Biochemist: The target here is a DUF427 domain-containing protein from Burkholderiales, and the binder is an antibody Fv.
Target sequence: MKAIWNGAVLADSDDIVVVGGDQYFPEAALQRTHTSFSNHRSSSERGQAHYLSLFVNGEFNADAVWFYPEPAEEYPELKGRVAFWKGVQIVD
Starting heavy chain and light chain: VH: EVQLVQSGAEVKKPGESLKISCKGSGYKFTDYDIGWVRQMPGKGLEWMGIIDPHRSVARYSPSFQGQVTISADKSISTAYLQWSSLKASDTAMYYCARNDTFTGGSDFWGQGTLVTVSS VL: DIQMTQSPSSLSASVGDRVTITCRASQSVGDNLNWYQQKPGKAPKLLIYAASILQSGVPSRFSGSGSGTDFTLTISSLQPEDFATYYCQQIPSGPWTFGQGTKVEVK

In silico complex, binder last:
Amino acid sequence: MKAIWNGAVLADSDDIVVVGGDQYFPEAALQRTHTSFSNHRSSSERGQAHYLSLFVNGEFNADAVWFYPEPAEEYPELKGRVAFWKGVQIVD
Amino acid sequence: EVQLVQSGAEVKKPGESLKISCKGSGYKFTDYDIGWVRQMPGKGLEWMGIIDPHRSVARYSPSFQGQVTISADKSISTAYLQWSSLKASDTAMYYCARNDTFTGGSDFWGQGTLVTVSS
Amino acid sequence: DIQMTQSPSSLSASVGDRVTITCRASQSVGDNLNWYQQKPGKAPKLLIYAASILQSGVPSRFSGSGSGTDFTLTISSLQPEDFATYYCQQIPSGPWTFGQGTKVEVK
């Protein structure tokens, strides 16, 4: 699977975990060159989510990547993985 | 193994120019930002600025804006810190550090470059 | 600009002591605060990010807590290698700033 935004492949991996309809890619598959730090946080039953912003071809997409550095005990499979939203497309 | 190797110590006079370097190895250089940190003798750490080496976009602390130039050459995995005219108050240790976009923290640091500016 | 103030500026402690260092931000930074350790003549080392999350390879005797403006670094049982200066760092929406440091010395 590939995660694509604004003409760039953000991640490409066959090692996908699906939780709640969201595709989680290995962190190592993320093209970090397109990312920037975000101070945004949110909380849910999965734990505290941390975010990355995207900057691709001069366009900024705030908080378009999320991950759980310390996922809730019920979701150990989310550790070391990233997911995408805000117009990032997931394709085969 | 991730390494940041800085150029050697410098002894300079006021008014001289200087460009010091920080070469990254053991990782994809454009995947991380490079920050510069000043430490004056016996003092704490001061963040000077940061560069995105993929886009060659630098941002500066207000205290250092217009005082130094931060640049990078991604073809040789090297970031630079540069003064057009050194002052005696520029005497300090200068560190480069790799900044992780996940943590916002500097996970690997160069060994430091000591710059001494005196007449 | 956000100013970071550490307390104390120095302390003396013995091996085995519980050591607590505080950091105060002039404005709320949420949990966007890191802690670094620096030994004389060495580059700093990242210990904790996001106020409370240990960096990989950091011993579990180190812990961080707090949010908003008030943060604490704790060393539960001080070891000989922990005598160093500790810095907090806020990770901004604006310019990054360090606290002035706290020196932990042998008693």
């Amino acid at each position: 699977m590939k995660a694509i935004w604004n003409g760039a492949v953000l991640a490409d991996s066959d090692d996908i975990v699906v939780v709640g309809g969201d595709q989680y890619f290995p962190e190592a598959a993320l093209q970090r060159t397109h990312t920037s730090f975000s101070n945004h946080r949110s909380s849910s039953e999965r734990g505290q989510a941390h975010y990355l912003s995207l900057f691709v071809n001069g366009e900024f997409n705030a908080d378009a990547v999320w991950f759980y550095p310390e996922p809730a005990e019920e979701y150990p499979e989310l550790k070391g993985r990233v997911a995408f939203w805000k117009g990032v497309q997931i394709v085969d | 193994e991730v390494q940041l190797v800085q150029s050697g110590a410098e002894v300079k006079k006021p008014g001289e120019s200087l460009k010091i370097s920080c070469k990254g190895s053991g990782y994809k250089f454009t995947d991380y930002d490079i920050g510069w940190v000043r430490q004056m003798p016996g003092k704490g750490l001061e963040w000077m600025g940061i560069i995105d080496p993929h886009r060659s976009v630098a941002r500066y602390s207000p205290s250092f804006q217009g005082q130094v130039t931060i640049s990078a050459d991604k073809s040789i995995s090297t970031a630079y810190l540069q003064w057009s005219s050194l002052k005696a108050s520029d005497t300090a240790m200068y560190y480069c550090a790799r900044n992780d976009t996940f943590t916002g923290g500097s996970d690997f640091w160069g060994q430091g470059t000591l710059v001494t500016v005196s007449s | 600009d956000i100013q970071m103030t550490q307390s104390p500026s120095s302390l003396s402690a013995s091996v085995g002591d519980r050591v607590t260092i505080t950091c105060r931000a002039s404005q709320s930074v949420g949990d966007n605060l890191n802690w670094y350790q620096q030994k004389p003549g060495k580059a700093p080392k990242l210990l904790i990010y996001a106020a409370s999350i240990l960096q990989s390879g950091v011993p579990s005797r180190f812990s961080g807590s707090g949010s908003g403006t008030d943060f604490t670094l704790t060393i539960s049982s001080l070891q000989p290698e922990d005598f160093a200066t500790y810095y907090c760092q806020q990770i901004p929406s604006g310019p990054w700033t360090f606290g002035q440091g706290t020196k932990v010395e042998v008693k």
Where on the target does this antibody sit, and what holds it there?

Structural biologist: Residues are numbered sequentially along each chain. The site mixes greasy and polar surface. Target Leu30, Leu52, Phe67 and Val82 offer a hydrophobic patch, with target Glu27 and Arg32 beside it. Heavy-chain Phe102, in CDR-H3, reaches all six. Next to it, heavy-chain Asp100 forms a salt bridge with target Arg32, and heavy-chain Thr101 hydrogen-bonds to target Thr35. Heavy-chain CDR-H1 and CDR-H2 cover target Arg32, Thr33 and Phe55. The light chain takes the other side: its Asp31 pairs with target Arg41, its Asn32 meets target Asn39 and Arg41, its Ile53 rests on target Pro69 and Glu70, and its Ile91 lies against target Phe37.

Everything here is computed, not measured: the structures are models, and each reported effect rests on an interface score from a structure prediction model.

Biochemist: Take a variant with two mutations, heavy-chain F102Y and light-chain N32Y. What do the old residues do, and what happens?

Structural biologist: Heavy-chain Phe102 fills the hydrophobic patch just described. Light-chain Asn32 sits against target Asn39 and hydrogen-bonds to target Arg41. Together, the two mutations are expected to reduce affinity greatly, so the starting design remains the current lead. In the model, heavy-chain Tyr102 keeps target Arg32, Leu52, Phe67 and Val82 but loses Glu27 and Leu30. Light-chain Tyr32 hydrogen-bonds to the backbone of target Asn39 and touches Arg41 without the old hydrogen bond. The tyrosine hydroxyl may suit the greasy patch poorly, but this variant can't say which mutation does the harm.

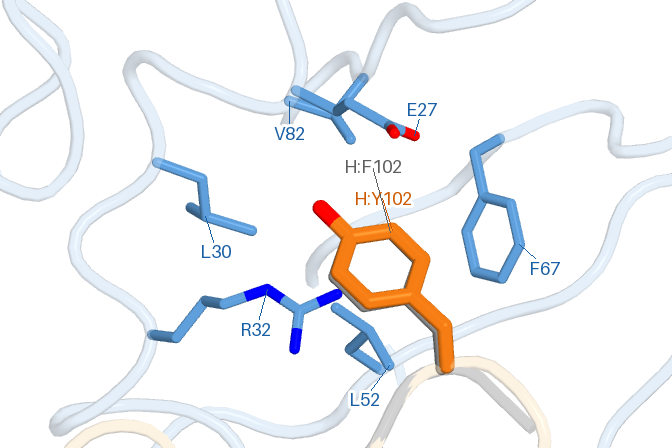
Heavy-chain F102Y with target Glu27, Leu30, Arg32, Leu52, Phe67 and Val82; the old side chain is gray, the new one orange and the target's residues blue. These views use one predicted model apiece and draw its polar contacts as dashes; the discussion ignores those that don't recur across predictions.

Biochemist: Next is heavy-chain D52H, in CDR-H2. Does Asp52 touch the target at all?

Structural biologist: It makes no lasting contact there. The mutation is expected to enhance affinity, and D52H is carried forward in the current lead. The new His52 only grazes target Thr33 and Thr35, which is too little to explain the gain, so the cause stays open.

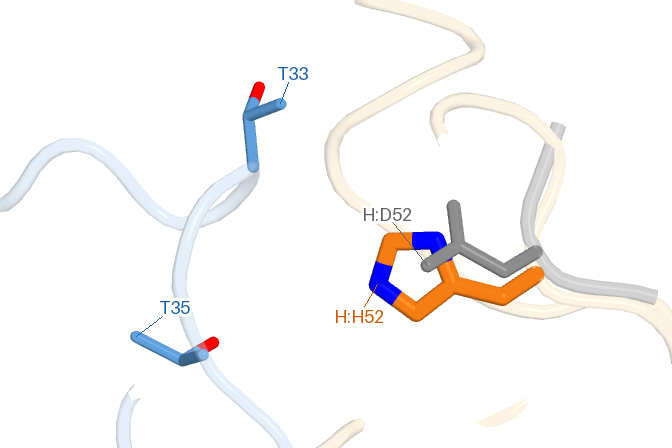
Heavy-chain D52H with target Thr33 and Thr35.

Biochemist: Now heavy-chain D31M, in CDR-H1. What does Asp31 contribute?

Structural biologist: In the current lead, heavy-chain Asp31 lies against target Arg32 and hydrogen-bonds to both the backbone and the side chain of target Thr33. Replacing it with methionine is expected to reduce affinity, so Asp31 stays. Met31 still rests on target Arg32, but both hydrogen bonds to Thr33 are gone. The likely reason is polarity: methionine's side chain is a poor hydrogen-bonding partner for this polar stretch.

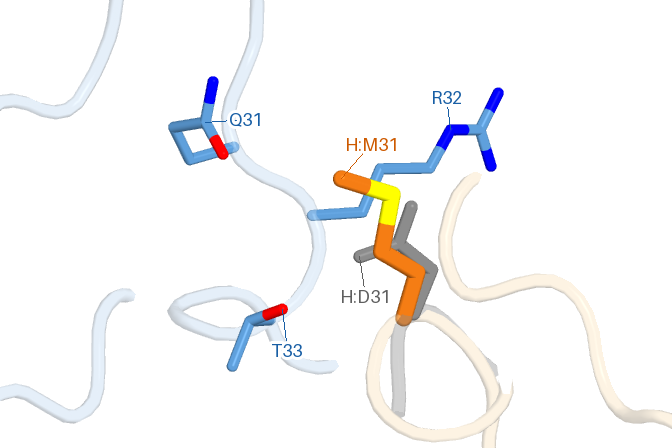
Heavy-chain D31M with target Gln31, Arg32 and Thr33.

Biochemist: The same position changes again, this time alongside a second one: heavy-chain D31F with heavy-chain R55L. What does Arg55 hold?

Structural biologist: Heavy-chain Arg55, in CDR-H2, lies against target Phe55, while Asp31 has the Arg32 and Thr33 contacts already described. For the pair, a reduction in affinity is expected, and the current lead keeps both original residues. Phe31 covers target Gln31, Arg32 and Thr33, and Leu55 still sits on target Phe55. So the surface remains covered while the hydrogen bonds of Asp31 disappear. That loss is a plausible cause, though the share of each mutation isn't separated.

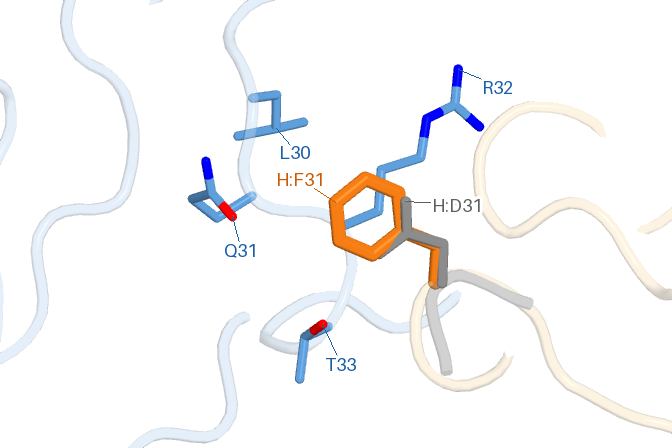
Heavy-chain D31F with target Leu30, Gln31, Arg32 and Thr33.

Biochemist: And heavy-chain D31Q, which removes the charge from Asp31 but leaves a polar side chain?

Structural biologist: The starting point is the same: Asp31 against target Arg32, with its two hydrogen bonds to target Thr33. Here affinity is expected to stay about the same, and the current lead keeps Asp31. Gln31 stays on target Arg32 and hydrogen-bonds to target Gln31 instead of Thr33. Elsewhere, heavy-chain Tyr32 gains a hydrogen bond to target Arg32, while light-chain Asn32 loses one to the backbone of target Asn39. This suggests that a polar side chain matters more at this position than a negative charge.

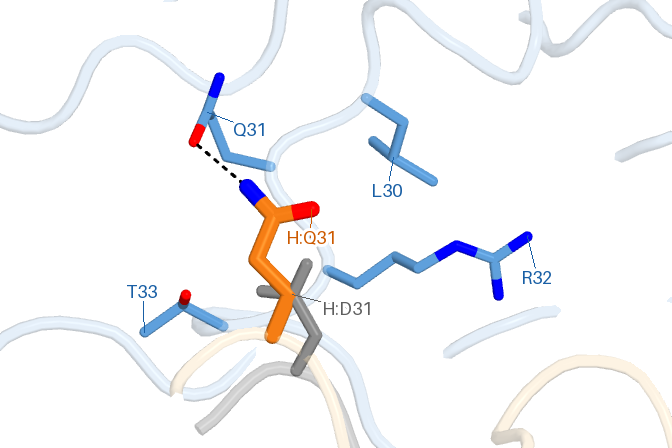
Heavy-chain D31Q with target Leu30, Gln31, Arg32 and Thr33.

Biochemist: Back to CDR-H3 with a single mutation, heavy-chain F102V. What is at stake?

Structural biologist: Phe102 still reaches target Glu27, Leu30, Arg32, Leu52, Phe67 and Val82. Valine in its place is expected to reduce affinity by a large margin, and the current lead keeps phenylalanine. Val102 holds on to only target Arg32, Leu52 and Phe67. A new hydrogen bond from heavy-chain Lys28 to target Thr33 doesn't make up for that. Valine is hydrophobic too, so size is the likely problem: it is smaller, has no ring and covers less of the patch.

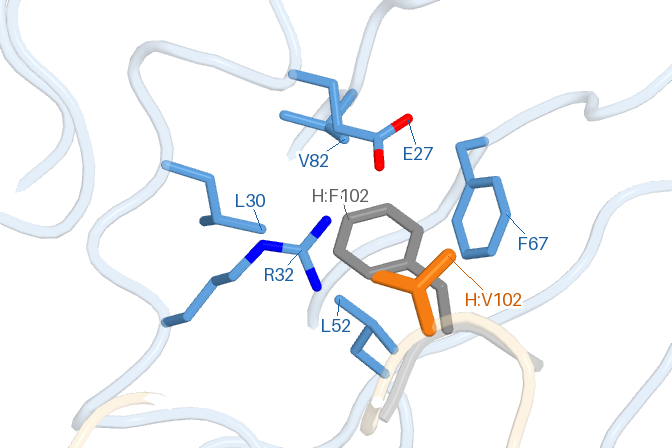
Heavy-chain F102V with target Glu27, Leu30, Arg32, Leu52, Phe67 and Val82.

Biochemist: Its neighbor changes next: heavy-chain T101H. What does Thr101 do?

Structural biologist: It hydrogen-bonds to the side chain of target Thr35 and lies against target Thr35 and Ser36. With histidine there, the variant is expected to enhance affinity, and T101H joins D52H in the current lead. His101 keeps those contacts and adds hydrogen bonds to the backbone of target Arg32 and Thr35. Heavy-chain His52 also gains a hydrogen bond to the backbone of Thr35. A larger polar side chain that can form more hydrogen bonds is a reasonable explanation.

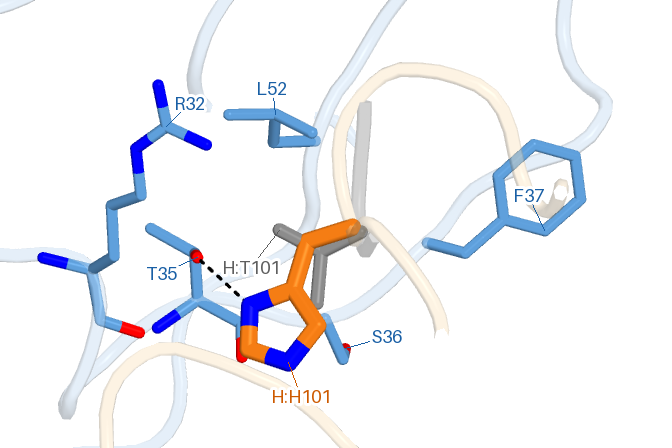
Heavy-chain T101H with target Arg32, Thr35, Ser36, Phe37 and Leu52.

Biochemist: On the light chain, consider I53M in CDR-L2. What does Ile53 touch?

Structural biologist: Light-chain Ile53 rests on target Pro69 and Glu70. No real change in affinity is expected, so isoleucine stays in the current lead. Met53 meets the same two target residues. One hydrophobic side chain seems to serve as well as the other here.

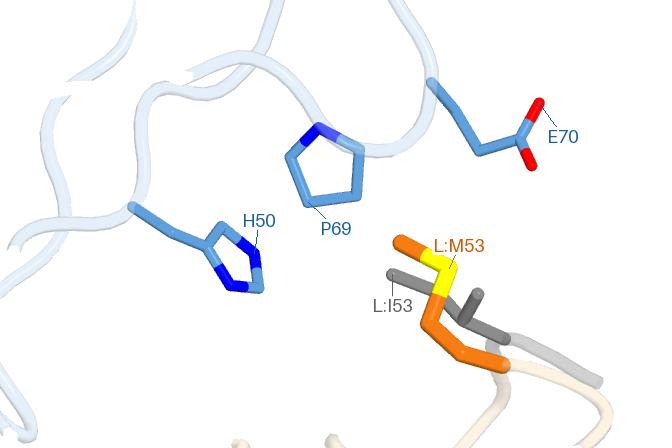
Light-chain I53M with target His50, Pro69 and Glu70.

Biochemist: Heavy-chain position 31 again, now as D31L in the updated lead. Are Asp31's contacts still the same?

Structural biologist: They are: target Arg32 beneath it and two hydrogen bonds to target Thr33. Leucine is expected to reduce affinity, and Asp31 is retained. Leu31 touches both target residues but hydrogen-bonds to neither. Hydrogen bonds to Thr33 from heavy-chain Lys28 and Thr30 vanish as well. As with methionine, a nonpolar side chain probably can't replace the polar contacts.

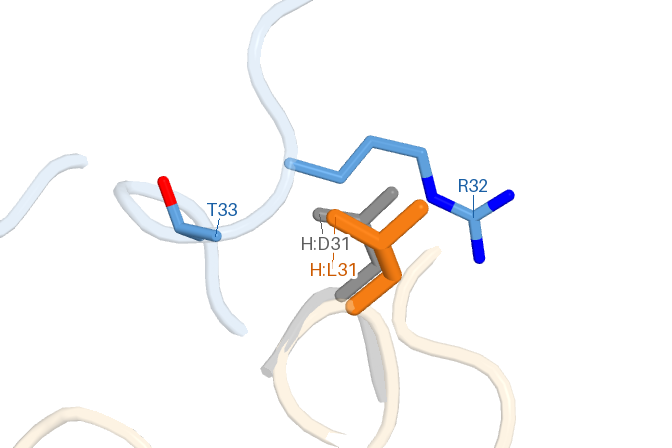
Heavy-chain D31L with target Arg32 and Thr33.

Biochemist: What about heavy-chain H54A, in CDR-H2?

Structural biologist: His54 sits against target Thr33. Cutting it back to alanine is expected to leave affinity about where it is, and the current lead keeps histidine. Ala54 makes only slight contact with Thr33, and heavy-chain Lys28 loses its hydrogen bond to the same residue. The bulk of His54 apparently contributes little.

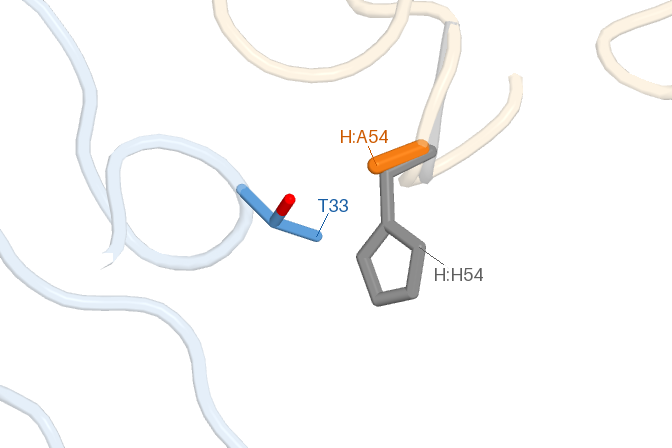
Heavy-chain H54A with target Thr33.

Biochemist: Now two light-chain mutations in CDR-L3 together, I91V and P92D. What are the old contacts?

Structural biologist: Light-chain Ile91 lies against target Phe37, and light-chain Pro92 has only a faint contact with target Asn39. As a pair, they are expected to enhance affinity, and both enter the current lead. Val91 stays on Phe37, now joined by light-chain Trp96. Asp92 forms two kinds of hydrogen bond with target Asn39, one through its own backbone and one through its side chain. Those new polar contacts are a plausible source of the gain, but the two mutations arrive together and the credit can't be divided.

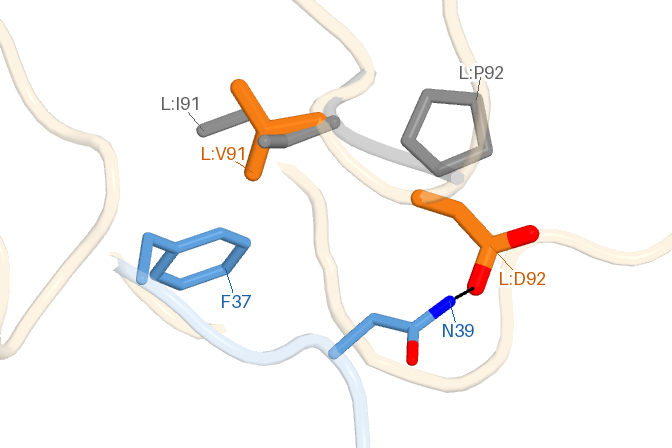
Light-chain I91V and P92D with target Phe37 and Asn39.

Biochemist: Heavy-chain position 55 returns, alone this time, as R55Y. What does that do?

Structural biologist: Arg55 still lies against target Phe55. The tyrosine is expected to make little difference to affinity, so Arg55 stays in the current lead. Tyr55 keeps the contact with Phe55 and adds hydrogen bonds to target His34 and to the backbone of Phe55. Heavy-chain His52 also gains one to the backbone of target Thr33. On paper that is a richer set of contacts, and they don't explain why no gain is predicted.

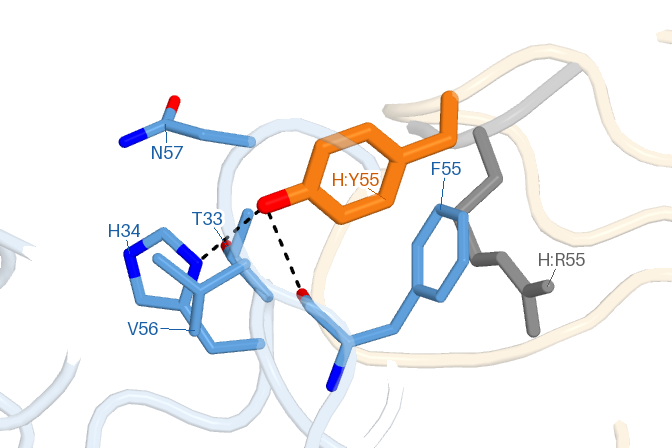
Heavy-chain R55Y with target Thr33, His34, Phe55, Val56 and Asn57.

Biochemist: Light-chain D92S tests the new aspartate. What could be lost?

Structural biologist: Asp92 hydrogen-bonds to target Asn39 through both backbone and side chain. With serine, affinity is expected to hold about level, and the current lead keeps Asp92. Ser92 retains the backbone hydrogen bond and loses the one from the side chain. That side-chain bond therefore seems dispensable.

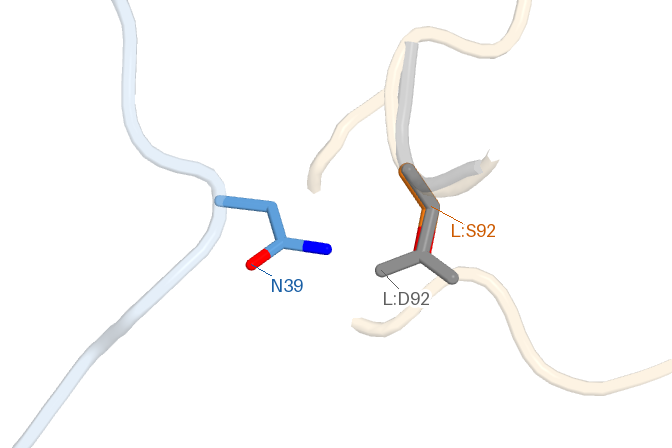
Light-chain D92S with target Asn39.

Biochemist: And light-chain D92E, which keeps the charge on a longer side chain?

Structural biologist: The same two hydrogen bonds to target Asn39 are in play. Again, affinity is expected to be much the same, and Asp92 remains. Glu92 keeps the backbone hydrogen bond, while its side chain merely rests against Asn39. Aspartate, serine and glutamate share that backbone bond, which may be why they fare alike.

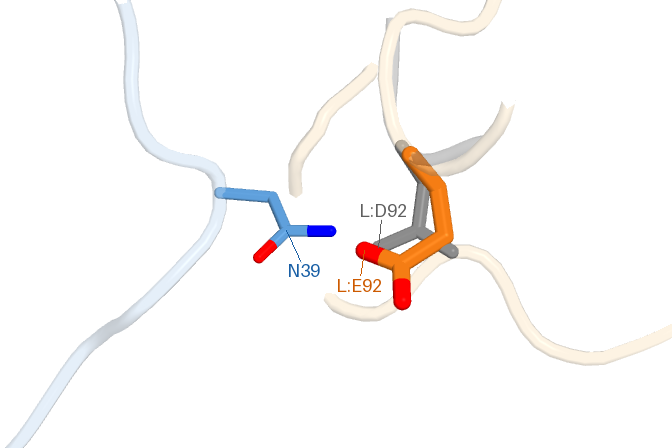
Light-chain D92E with target Asn39.

Biochemist: Then heavy-chain K28Q, in CDR-H1. Does Lys28 matter?

Structural biologist: In the current lead, it has only passing contact with target Gln31 and Thr33. Glutamine is expected to leave affinity essentially unchanged, and Lys28 stays. Gln28 makes no lasting contact with the target. So little is lost that a neutral result is unsurprising.

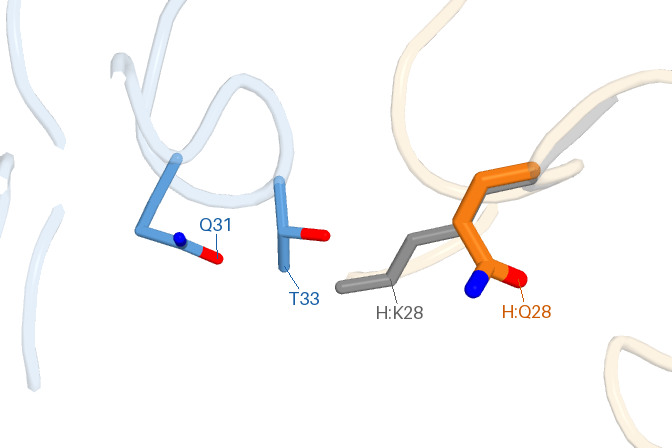
Heavy-chain K28Q with target Gln31 and Thr33.

Biochemist: Heavy-chain position 54 once more, as H54L. What changes?

Structural biologist: His54 sits against target Thr33, as before. Affinity is expected to stay roughly constant with leucine, and the current lead keeps His54. Leu54 has only light contact with target Thr33 and His34. Heavy-chain Thr30 gains a backbone hydrogen bond to Thr33, while heavy-chain Asp31 loses one to Thr33 and heavy-chain Tyr32 loses one to target Arg32. Like alanine, leucine suggests that this position is tolerant.

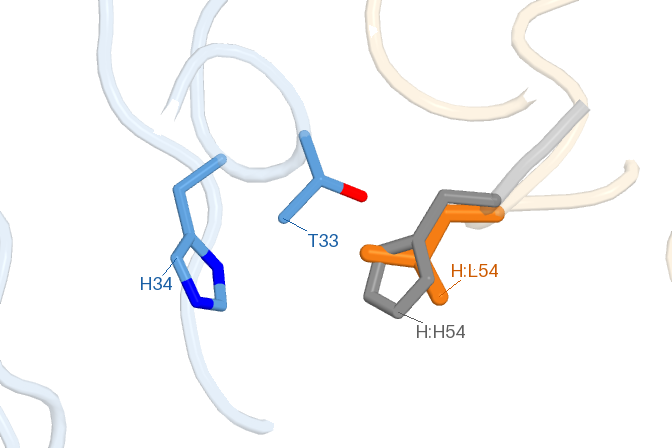
Heavy-chain H54L with target Thr33 and His34.

Biochemist: Consider heavy-chain S106L with light-chain G94T. Do Ser106 and Gly94 reach the target?

Structural biologist: Neither makes lasting contact with it. The pair is expected to have almost no effect on affinity, and the current lead stands. Leu106 and Thr94 don't reach the target either, which fits the neutral result.

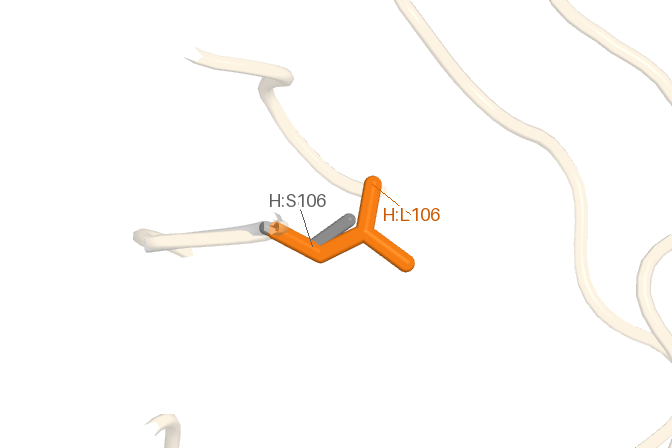
Heavy-chain S106L, with no target residue close enough to be drawn.

Biochemist: Which sequence is the overall best, and how does it compare with the start?

Structural biologist: It carries heavy-chain D52H and T101H with light-chain I91V and P92D, and its predicted affinity is far better than that of the starting design.
Best design, heavy chain and light chain: VH: EVQLVQSGAEVKKPGESLKISCKGSGYKFTDYDIGWVRQMPGKGLEWMGIIHPHRSVARYSPSFQGQVTISADKSISTAYLQWSSLKASDTAMYYCARNDHFTGGSDFWGQGTLVTVSS VL: DIQMTQSPSSLSASVGDRVTITCRASQSVGDNLNWYQQKPGKAPKLLIYAASILQSGVPSRFSGSGSGTDFTLTISSLQPEDFATYYCQQVDSGPWTFGQGTKVEVK

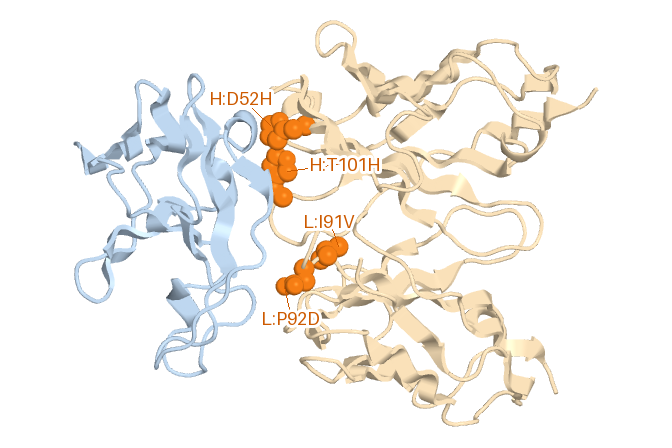
The whole final complex, with the target pale blue, the binder pale orange and the side chains that differ from the start shown as orange spheres.

Biochemist: What does this target want from a binder?

Structural biologist: The predictions favor a large aromatic side chain at heavy-chain position 102, over the patch formed by target Leu30, Leu52, Phe67 and Val82. Phenylalanine is the best residue tried; valine is much worse, and tyrosine is suspect, though it was tried only alongside another mutation.

Heavy-chain position 31 calls for a polar side chain beside target Arg32 and Thr33. Aspartate and glutamine fare alike, while methionine and leucine are worse, as is phenylalanine in a paired variant. At heavy-chain position 101, histidine is favored over threonine, probably for its extra hydrogen bonds around target Arg32 and Thr35. Histidine also beats aspartate at heavy-chain position 52, for reasons the contacts leave unclear.

On the light chain, position 92 favors a residue whose backbone hydrogen-bonds to target Asn39. Aspartate, serine and glutamate all do, although the original gain came together with I91V. Position 53 accepts isoleucine or methionine against target Pro69 and Glu70. Heavy-chain Asp100 and light-chain Asp31 form salt bridges with target Arg32 and Arg41. Neither is tested here, but opposite charges make both sensible to keep.

Heavy-chain positions 28 and 54 tolerate the changes tried, and position 55 accepts tyrosine, so these look like poor places to seek large gains. Above all, the predictions advise against shrinking heavy-chain Phe102 or putting a greasy side chain at heavy-chain position 31. They also show that added contacts, as with R55Y, don't guarantee a predicted gain.